Target, an XRE family transcriptional regulator from Pseudomonadota: MKNKRRSFGKILRQIRVQSGFTQEALGLESGIDRSYISLIERGESSPTLDTILQLCTALDISLSYLAAKYESEMQQE

Starting antibody Fv: VH: EVQLVESGGGLVQPGGSLRLSCVASGFTFSEYFGNWVRQAPGKGLEWLSYIRYGSGSTYYADSVKGRFTISRDNAKNSMYLQMNSLRAEDTAVYYCVRKFATTDPDDELHFFDSWGQGTLVTVSS VL: DIVMTQSPLSLPVTPGEPASISCRSSQSLLDDGRNLLDWYLQKPGQSPQLLIYLASNRASGVPDRFSGSGSGTDFTLKISRVEAEDVGVYYCMQSLLHLTFGQGTRLEIK

Here is the predicted structure of the unmutated complex.
């Protein structure tokens, strides 16, 4: 649980930063509260599927791309 | 060498249209946010619009929303600003600006790192 | 939109003297532990150039007489000893959401 959240938070931050979004801007674009994005990136909260899909839409990425990045990060353990 | 070169400025009557172009060299423009910033004579800087990397989402300042359209042509390494329904207050030097692209997610930066020389648009009867 | 307010708008300075420029934002610019506030200088007849990023970091090639400080909503740019080449208009800019600039501060040699 904790390791899975940390890995997801890390890849979300990587993708957000590479997309040129601040947490504030991603929150506005996705409709997800900025403070929730911050918690997710720090590994302190686990996003719902609906949240993940909203983030993917805002970041202009596919769920499969996100999943591949996540699986790669998990393998570093 | 990173360069941005604007063109297409000129004199236009109120209510007219003009299309600005920005050609990038020394880097792949599609990997960056492209921005337009203007400066009216003797005035400050005003951000107008950006387009996300690739052919991504566009955003506009309220002062130009509905009248200006930003676009890019990745094959030509170029960005454009279509300006319609021009007004006297649109008279300005228009800059093409590149936003810094962070390569390390732990070093998140959002400043403008490259500016073109500017192209003058004059809206006058 | 995030409103950026600079003061003073005009700053005449004697060469060798210090200068200080204030920038205030309508909301906190702190995002993920970083203050998303940058400073630019536009010298006469030139395009703007980056001086300071993330409130306090000097850009490459910027002399150490330039320093930035502040956090949240209140930021300051200082020049410890103004030189003739420092004339121009100084702008703060927020990059938190839909980029906005301050009105500019015109630094002049008196």
């Amino acid at each position: 649980m904790k390791n899975k959240r940390r890995s997801f938070g890390k890849i979300l931050r990587q993708i957000r930063v590479q997309s040129g979004f601040t947490q504030e801007a991603l929150g506005l674009e996705s409709g997800i509260d900025r403070s929730y994005i911050s918690l997710i990136e720090r590994g302190e909260s686990s996003p719902t599927l609906d949240t993940i899909l909203q983030l993917c839409t805002a970041l202009d990425i596919s769920l499969s791309y996100l999943a591949a990045k996540y699986e790669s990060e998990m393998q570093q353990e | 060498e990173v360069q941005l070169v604007e063109s297409g400025g000129g004199l236009v009557q109120p209510g007219g249209s003009l299309r600005l172009s920005c050609v990038a060299s020394g880097f792949t423009f599609s990997e960056y946010f492209g921005n337009w910033v203007r400066q009216a004579p003797g005035k400050g800087l005003e951000w107008l619009s950006y387009i996300r990397y690739g052919s991504g989402s566009t955003y506009y300042a309220d002062s130009v929303k509905g009248r200006f359209t930003i676009s890019r042509d990745n094959a030509k390494n170029s960005m454009y600003l279509q300006m319609n329904s021009l007004r006297a207050e649109d008279t300005a030097v228009y800059y093409c600006v590149r936003k810094f692209a962070t390569t390390d997610p732990d070093d998140e930066l959002h400043f403008f790192d490259s500016w073109g020389q500017g192209t003058l648009v004059t809206v006058s009867s | 939109d995030i409103v950026m307010t600079q003061s003073p708008l005009s700053l005449p300075v004697t060469p060798g003297e210090p200068a200080s420029i204030s920038c205030r934002s309508s909301q906190s610019l702190l995002d993920d532990g970083r203050n998303l506030l940058d400073w630019y200088l536009q010298k006469p007849g030139q395009s703007p150039q980056l001086l300071i990023y993330l409130a306090s970091n000097r850009a490459s090639g910027v002399p150490d007489r330039f320093s930035g400080s502040g956090s949240g909503t209140d930021f300051t740019l200082k020049i410890s000893r103004v030189e003739a080449e420092d004339v121009g208009v100084y702008y703060c800019m927020q990059s938190l959401l839909h980029l906005t600039f301050g009105q500019g501060t015109r630094l002049e040699i008196k």

The site spans helical residues from Arg13 to Ser19 and Gln23 to Glu29, the loop Gly20–Thr22 between them, and Arg34, Glu41 and Ala58–Ile61. Antibody residues are prefixed H: (heavy) or L: (light) and numbered sequentially along each chain, while target residues have no prefix. All structures and binding changes here are computed predictions, not observations. Each round mutates the template, the best design so far.

## Round 1

Q: L:Leu30 in CDR-L1 hydrogen-bonds to Arg34 through its backbone. Does L:L30A weaken or strengthen the predicted grip?

A: Neither, it is essentially unchanged, and the template stays. Alanine keeps the bond, which needs no particular side chain.

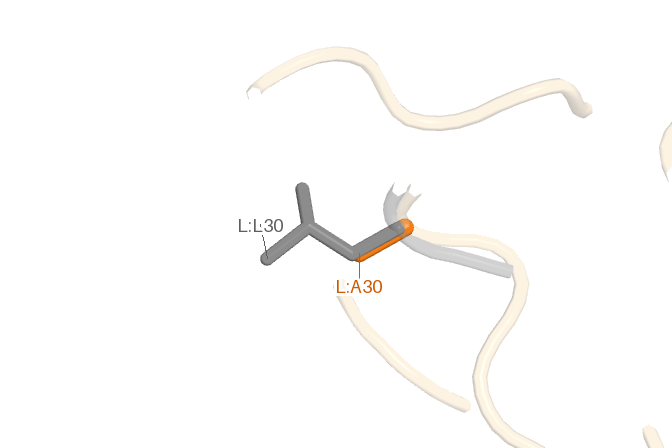
L:L30A, with the old side chain gray and the new orange; target residues, blue in other close-ups, are too distant to draw. The close-ups each come from a single predicted structure, whose polar contacts are dashed; the description keeps to bonds found in a majority of the models.

## Round 2

Q: H:Ala101 in CDR-H3 has no steady target contact. Does H:A101L leave predicted binding unchanged?

A: No, it goes up, and this becomes the template. Leucine just reaches Val17, perhaps adding some hydrophobic burial, though so light a touch explains little.

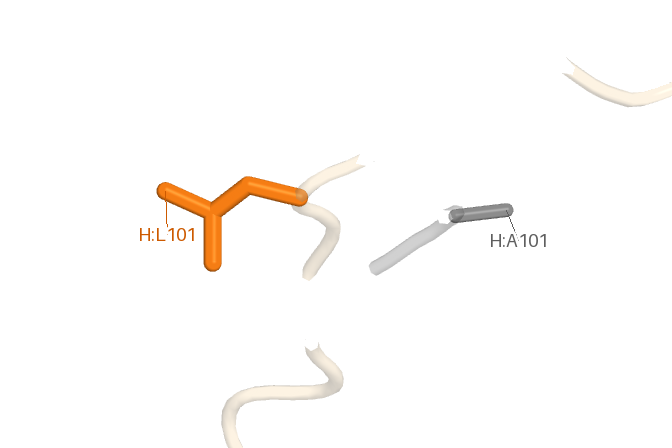
H:A101L, with the old binder overlaid on the new pose and no target residue in range.

## Round 3

Q: H:Phe100 grazes Val17, Gln18 and Gly20. L:Asp31 packs against Thr22 and Gln23, hydrogen-bonds to the Gln23 and Glu24 backbone, and salt-bridges Arg34. How do H:F100E and L:D31L affect the computed favourability of binding?

A: It falls sharply, and the pair is dropped. No reliable pose emerges. Leucine cannot supply aspartate's polar bonds, but the new heavy-chain charge may share the blame.

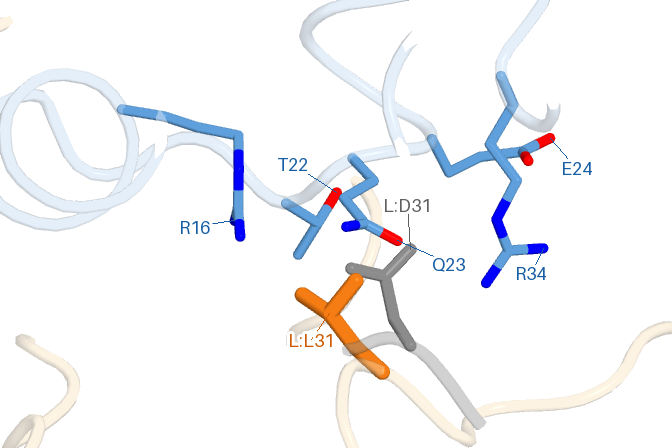
L:D31L overlaid on the earlier pose, with Thr22, Gln23, Glu24 and Arg34.

## Round 4

Q: L:Leu36 in CDR-L1 rests against Thr22. Does L:L36Y loosen or tighten the modelled grip?

A: It loosens it, so the template stays. Tyrosine only brushes Gln23 and Arg34, and the pose shifts. The heavy chain gains packing on Ala25 and Leu28, but H:Tyr53 trades Gln18 for Ser19, and L:Asp31 loses its Gln23 backbone bond. The ring seems to fit poorly in this template.

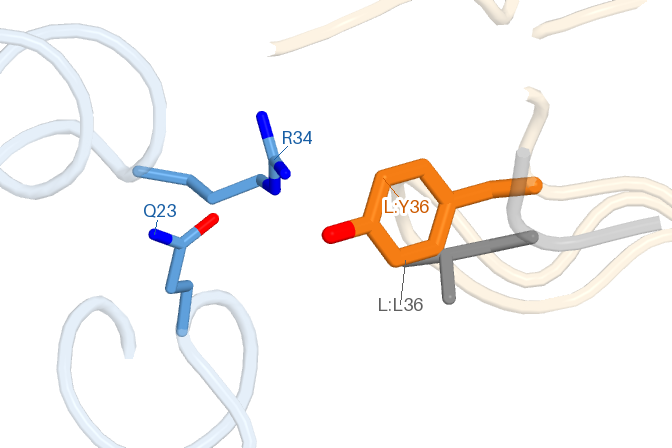
L:L36Y with Gln23 and Arg34, the old binder overlaid on the new pose.

## Round 5

Q: L:Leu97 in CDR-L3 lies against Glu24, Ala25 and Leu28. Is predicted binding the same after L:L97E?

A: No, it drops steeply, and the mutation is discarded. The model finds no dependable pose. Glutamate probably suits neither the nonpolar Ala25–Leu28 patch nor the negative Glu24.

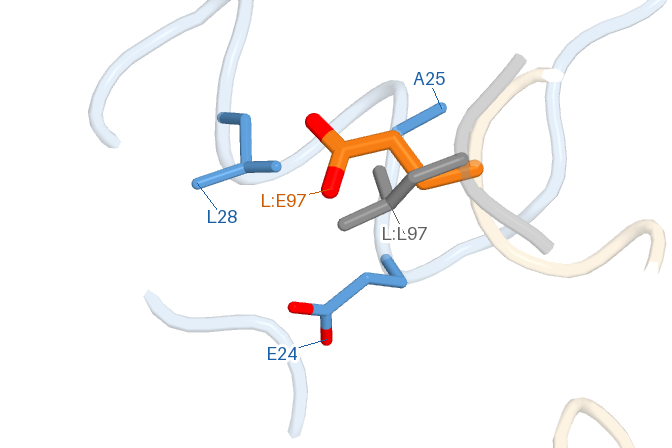
L:L97E beside Glu24, Ala25 and Leu28.

## Round 6

Q: H:Phe33 in CDR-H1 covers Gly20, while H:Arg52 in CDR-H2 packs against Phe21 and hydrogen-bonds to Ser19's side chain and backbone. What do H:F33Y and H:R52L do to computed binding?

A: It becomes far less favourable, and neither is kept. Tyrosine still covers Gly20, but leucine merely leans on Ser19, and H:Tyr53 loses its bond to Gln18. Losing arginine's reach and hydrogen bonds is a plausible cause, though the pair does not isolate it.

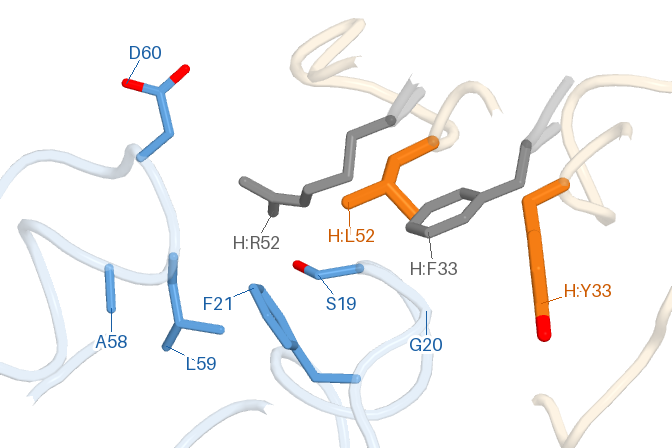
H:R52L and H:F33Y with Ser19–Phe21 and Ala58–Asp60.

## Round 7

Q: H:Tyr53 in CDR-H2 packs against Gln18 and Ser19 and hydrogen-bonds to the Gln18 backbone. Does H:Y53F weaken or strengthen the predicted grip?

A: It strengthens it, giving a new template. Phenylalanine makes no steady target contact, and H:Phe33 loses its packing on Gly20, so the contacts do not explain the gain.

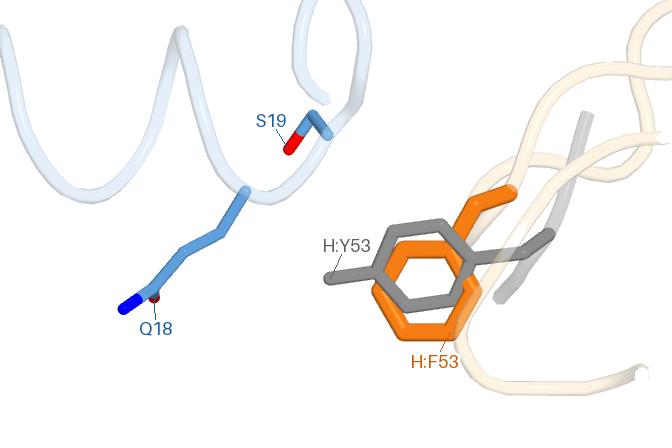
H:Y53F beside Gln18 and Ser19.

## Round 8

Q: H:Leu101 grazes Val17, and L:Leu97 packs against Glu24, Ala25 and Leu28. Do H:L101M and L:L97Q leave modelled binding unchanged?

A: No, it goes far down, and both are dropped. Methionine reaches Phe21 and Thr22, while glutamine only skims Glu24 and Arg34. Abandoning the nonpolar patch would fit round 5, but methionine's share is unknown.

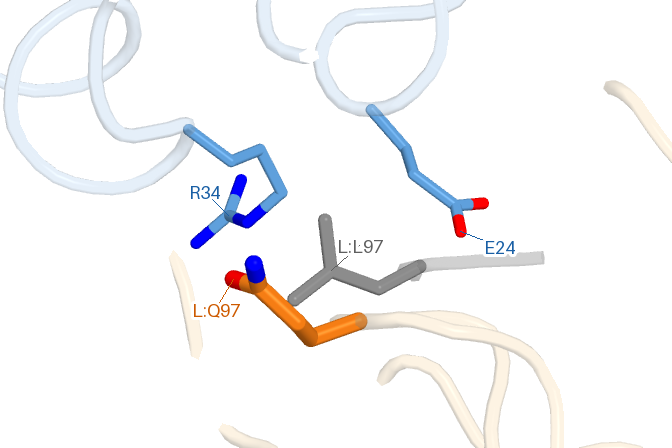
L:L97Q with Glu24 and Arg34, the old binder overlaid on the new pose.

## Round 9

Q: L:Asp31 still touches Thr22, bonds to the Gln23 and Glu24 backbone, and pairs with Arg34. How does L:D31S affect the computed favourability of binding?

A: It plunges, so aspartate stays. Serine retains only a faint touch on Thr22. Being polar is apparently not enough, since the shorter, neutral side chain loses both the backbone bonds and the salt bridge.

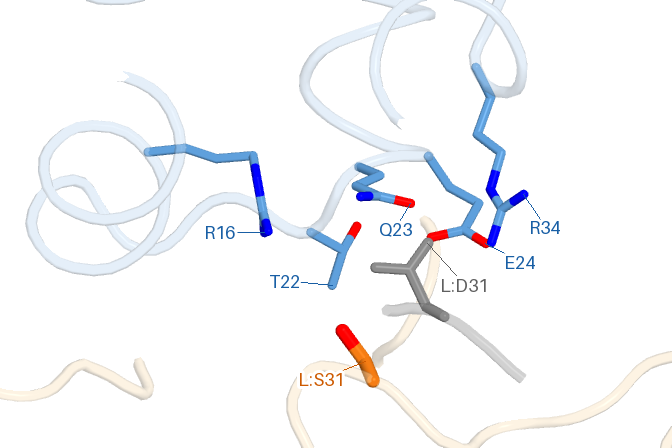
L:D31S with Arg16, Thr22, Gln23, Glu24 and Arg34.

## Round 10

Q: H:Gly54 in CDR-H2 just reaches Asp60, and H:Asp113 in CDR-H3 has no steady target contact. Do H:G54K and H:D113F loosen or tighten the predicted grip?

A: They tighten it, and both enter the template. Lysine packs against Asp60 and hydrogen-bonds to its backbone, while phenylalanine makes no lasting contact. The pose shifts: H:Tyr32 gains Ser19 and Gly20, and H:Phe33 regains Gly20, while H:Ser55 leaves Asp60 and L:Leu96 stops packing on Thr22. A long, positive side chain plausibly suits this acidic spot, but neither mutation can be credited alone.

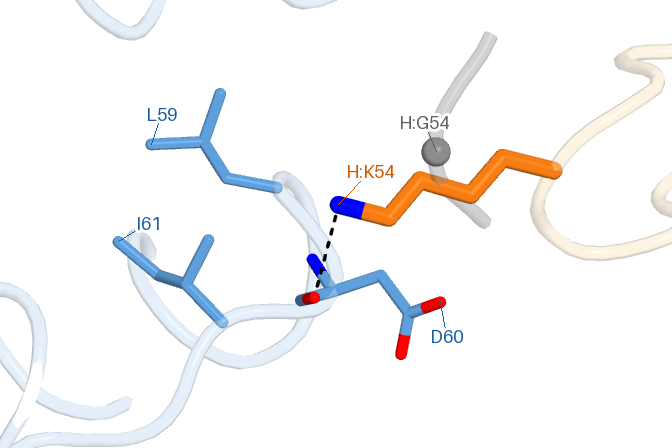
H:G54K beside Leu59, Asp60 and Ile61.

## Round 11

Q: H:Leu101 now packs against Val17 and Gln18. Does H:L101T leave computed binding unchanged?

A: Yes, roughly, and leucine stays. Threonine only grazes Val17, which suggests that leucine's fuller packing is not essential in this template.

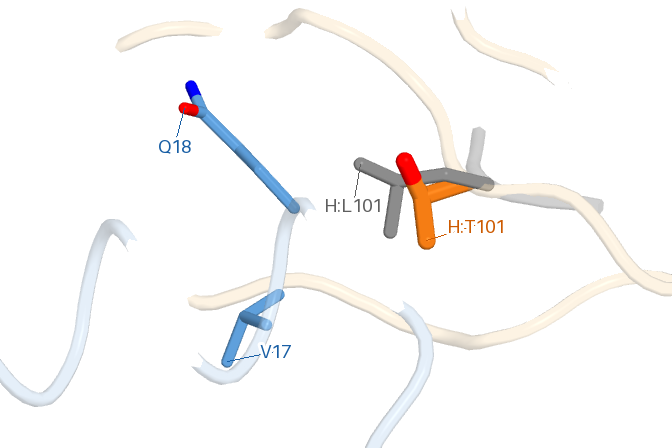
H:L101T beside Val17 and Gln18.

## Round 12

Q: L:Asp32 in CDR-L1 salt-bridges Arg13 and Arg16, packs against Arg13 and Gln23, and sits near the like-charged Glu41. What does L:D32E do to predicted binding?

A: It becomes much less favourable, so aspartate stays. Glutamate makes the same contacts, which leaves the loss unexplained. Its extra methylene may strain the fit.

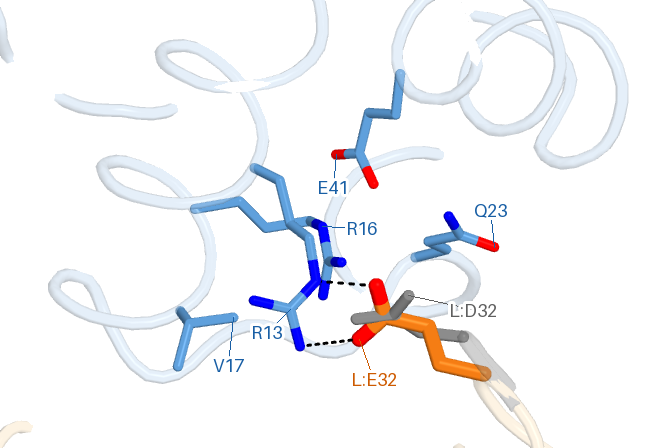
L:D32E with Arg13, Arg16, Gln23 and Glu41.

## Round 13

Q: H:Arg52 now packs against Phe21 and hydrogen-bonds to the Ala58 backbone. Does H:R52Y weaken or strengthen the modelled grip?

A: It weakens it, and the template stands. Tyrosine packs against Ser19 and Phe21, and H:Tyr59 gains Leu28, but the backbone bond disappears. As in round 6, packing seems a poor substitute for arginine's hydrogen bonding.

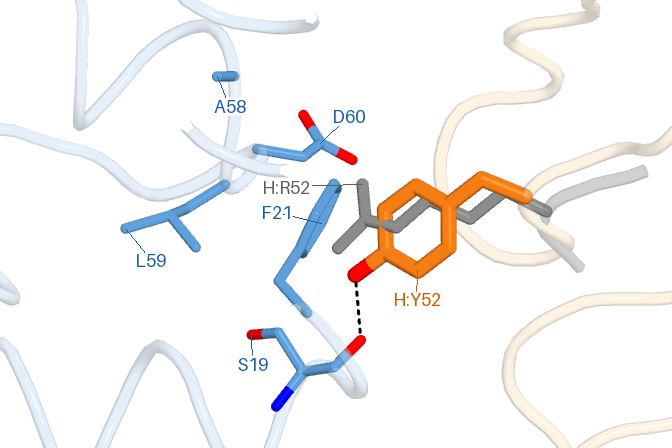
H:R52Y with Ser19, Phe21 and Ala58–Asp60.

## Round 14

Q: L:Asp32 holds Arg13 and Arg16 by salt bridges and touches Gln23. Is predicted binding the same after L:D32Y?

A: No, it falls a long way, and the mutation is dropped. No trustworthy pose results. A bulky, neutral ring presumably cannot replace a compact negative charge facing two arginines.

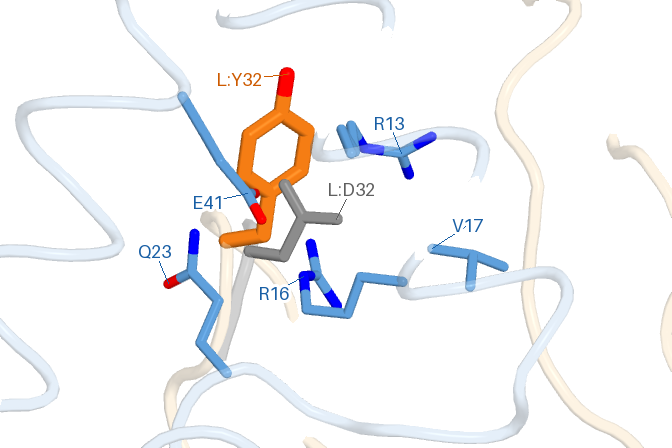
L:D32Y with Arg13, Arg16, Gln23 and Glu41.

## Round 15

Q: H:Tyr32 in CDR-H1 lies along Gln18, Ser19 and Gly20, and L:Leu36 rests against Thr22. How do H:Y32L and L:L36Y affect the computed favourability of binding?

A: It goes up, and both join the template. Leucine keeps Ser19 and Gly20, tyrosine packs against Thr22, and L:Leu96 regains its packing there. Unlike in round 4, the ring stays on Thr22, so its fit may depend on the surrounding design. It could also be a passenger in a gain from H:Y32L.

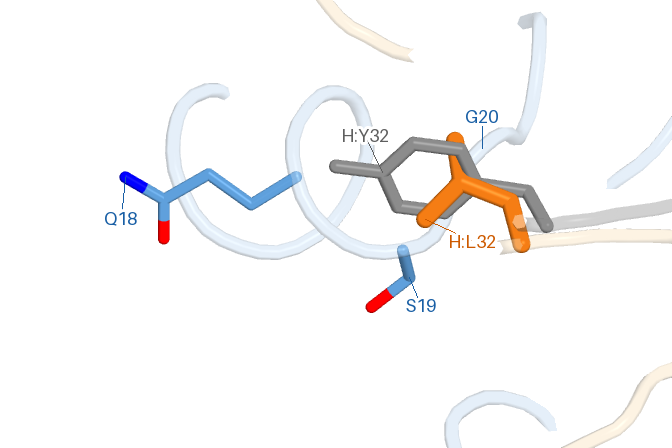
H:Y32L beside Gln18, Ser19 and Gly20.

## Round 16

Q: L:Asp31 packs against Thr22 and Gln23 and bonds to the Gln23 and Glu24 backbone, near Glu24's charge but no longer paired with Arg34. L:Leu97 covers Ala25 and Leu28. Do L:D31R and L:L97Y loosen or tighten the predicted grip?

A: They loosen it greatly, and neither is kept. The pose becomes too uncertain to read. Arginine cannot accept hydrogen bonds as aspartate does, and tyrosine may be too bulky for the patch. Either could be responsible.

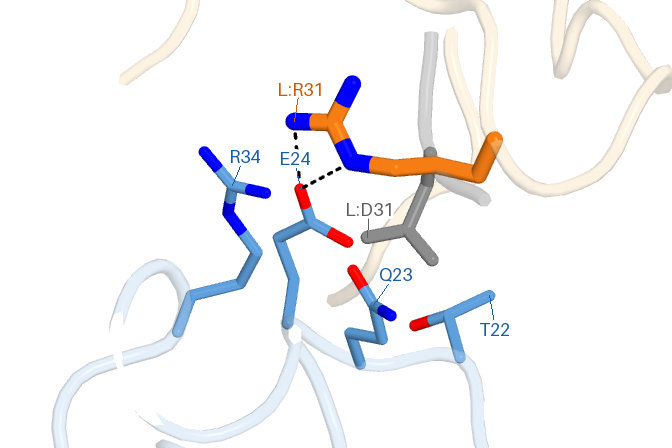
L:D31R with Thr22, Gln23, Glu24 and Arg34.

## Round 17

Q: In the updated template, L:Asp32 still bridges Arg13 and Arg16. Does L:D32Y leave modelled binding unchanged here?

A: No, it goes down, though less steeply than in round 14, and aspartate stays. Tyrosine packs against Arg13 and Gln23, and H:Arg52 gains packing on Leu59. Both salt bridges vanish, which probably outweighs removing the negative charge near Glu41.

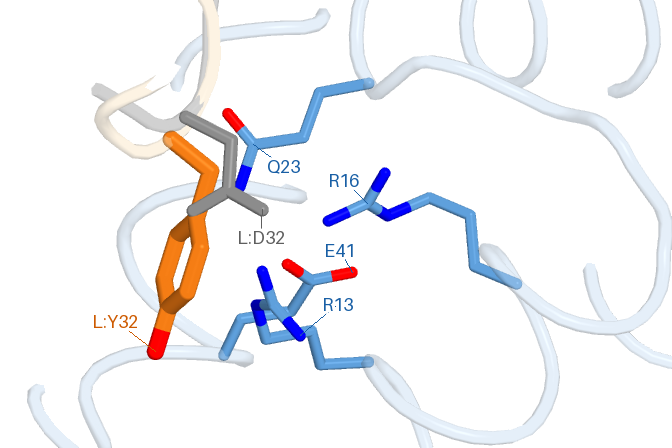
L:D32Y with Arg13, Arg16, Gln23 and Glu41.

## Round 18

Q: H:Ser55 in CDR-H2 is back against Asp60, and L:Asp31 packs and hydrogen-bonds along Thr22–Glu24. What do H:S55V and L:D31N do to computed binding?

A: It becomes less favourable, and both are dropped. Valine still touches Asp60, while asparagine keeps the backbone bonds but loses the packing on Thr22 and Gln23. A charged acceptor may hold this helix start better, although valine could also contribute to the loss.

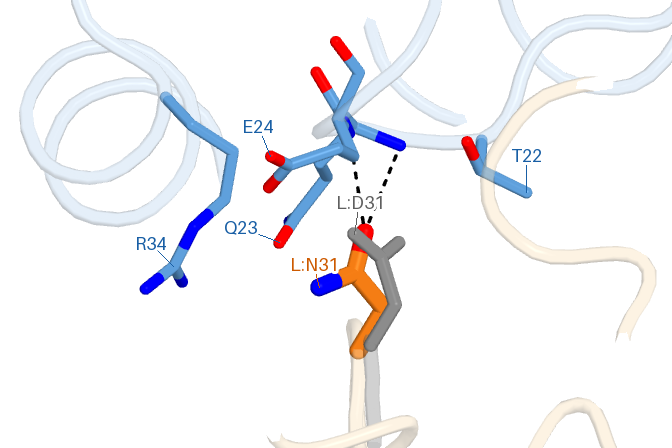
L:D31N with Thr22, Gln23, Glu24 and Arg34.

## What the target wants

The best design comes from round 15 and carries H:Y32L, H:Y53F, H:G54K, H:A101L, H:D113F and L:L36Y. Its modelled interface is confident, and its predicted binding is far better than the start's.

Final sequence: VH: EVQLVESGGGLVQPGGSLRLSCVASGFTFSELFGNWVRQAPGKGLEWLSYIRFKSGSTYYADSVKGRFTISRDNAKNSMYLQMNSLRAEDTAVYYCVRKFLTTDPDDELHFFFSWGQGTLVTVSS VL: DIVMTQSPLSLPVTPGEPASISCRSSQSLLDDGRNYLDWYLQKPGQSPQLLIYLASNRASGVPDRFSGSGSGTDFTLKISRVEAEDVGVYYCMQSLLHLTFGQGTRLEIK

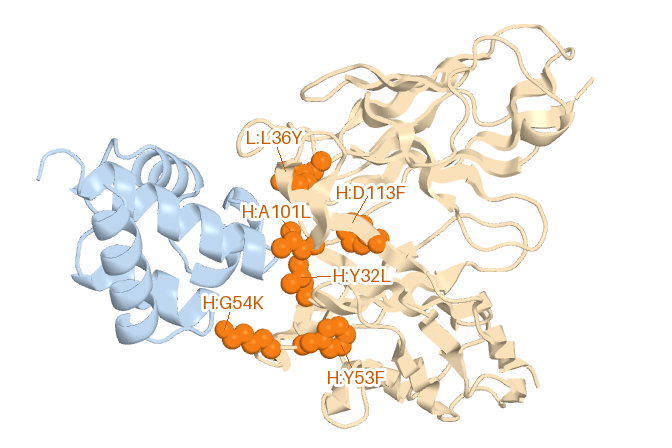
The final complex, target pale blue and binder pale orange, with side chains changed from the start as orange spheres.

The predictions favor three light-chain anchors: aspartate at L:31 for the Gln23–Glu24 backbone, aspartate at L:32 for Arg13 and Arg16, and leucine at L:97 for Ala25 and Leu28. L:Tyr36 and L:Leu96 flank Thr22, though tyrosine's value appears to depend on context.

On the heavy chain, they favor nonpolar cover for Val17–Phe21, supplied by H:Leu32, H:Phe33, H:Leu101, H:Leu109 and H:Phe111, with threonine also tolerated at H:101. Long hydrogen-bond donors reach the target backbone: H:Arg52 at Ala58 and Leu59, H:Lys54 at Asp60, and H:Lys99 at Gly20. Phenylalanine is preferred to tyrosine at H:53, for reasons the contacts do not reveal.

The predictions argue against putting polar side chains on the Ala25–Leu28 patch, trading H:Arg52's hydrogen bonds for packing, or replacing either anchoring aspartate, even with glutamate at L:32.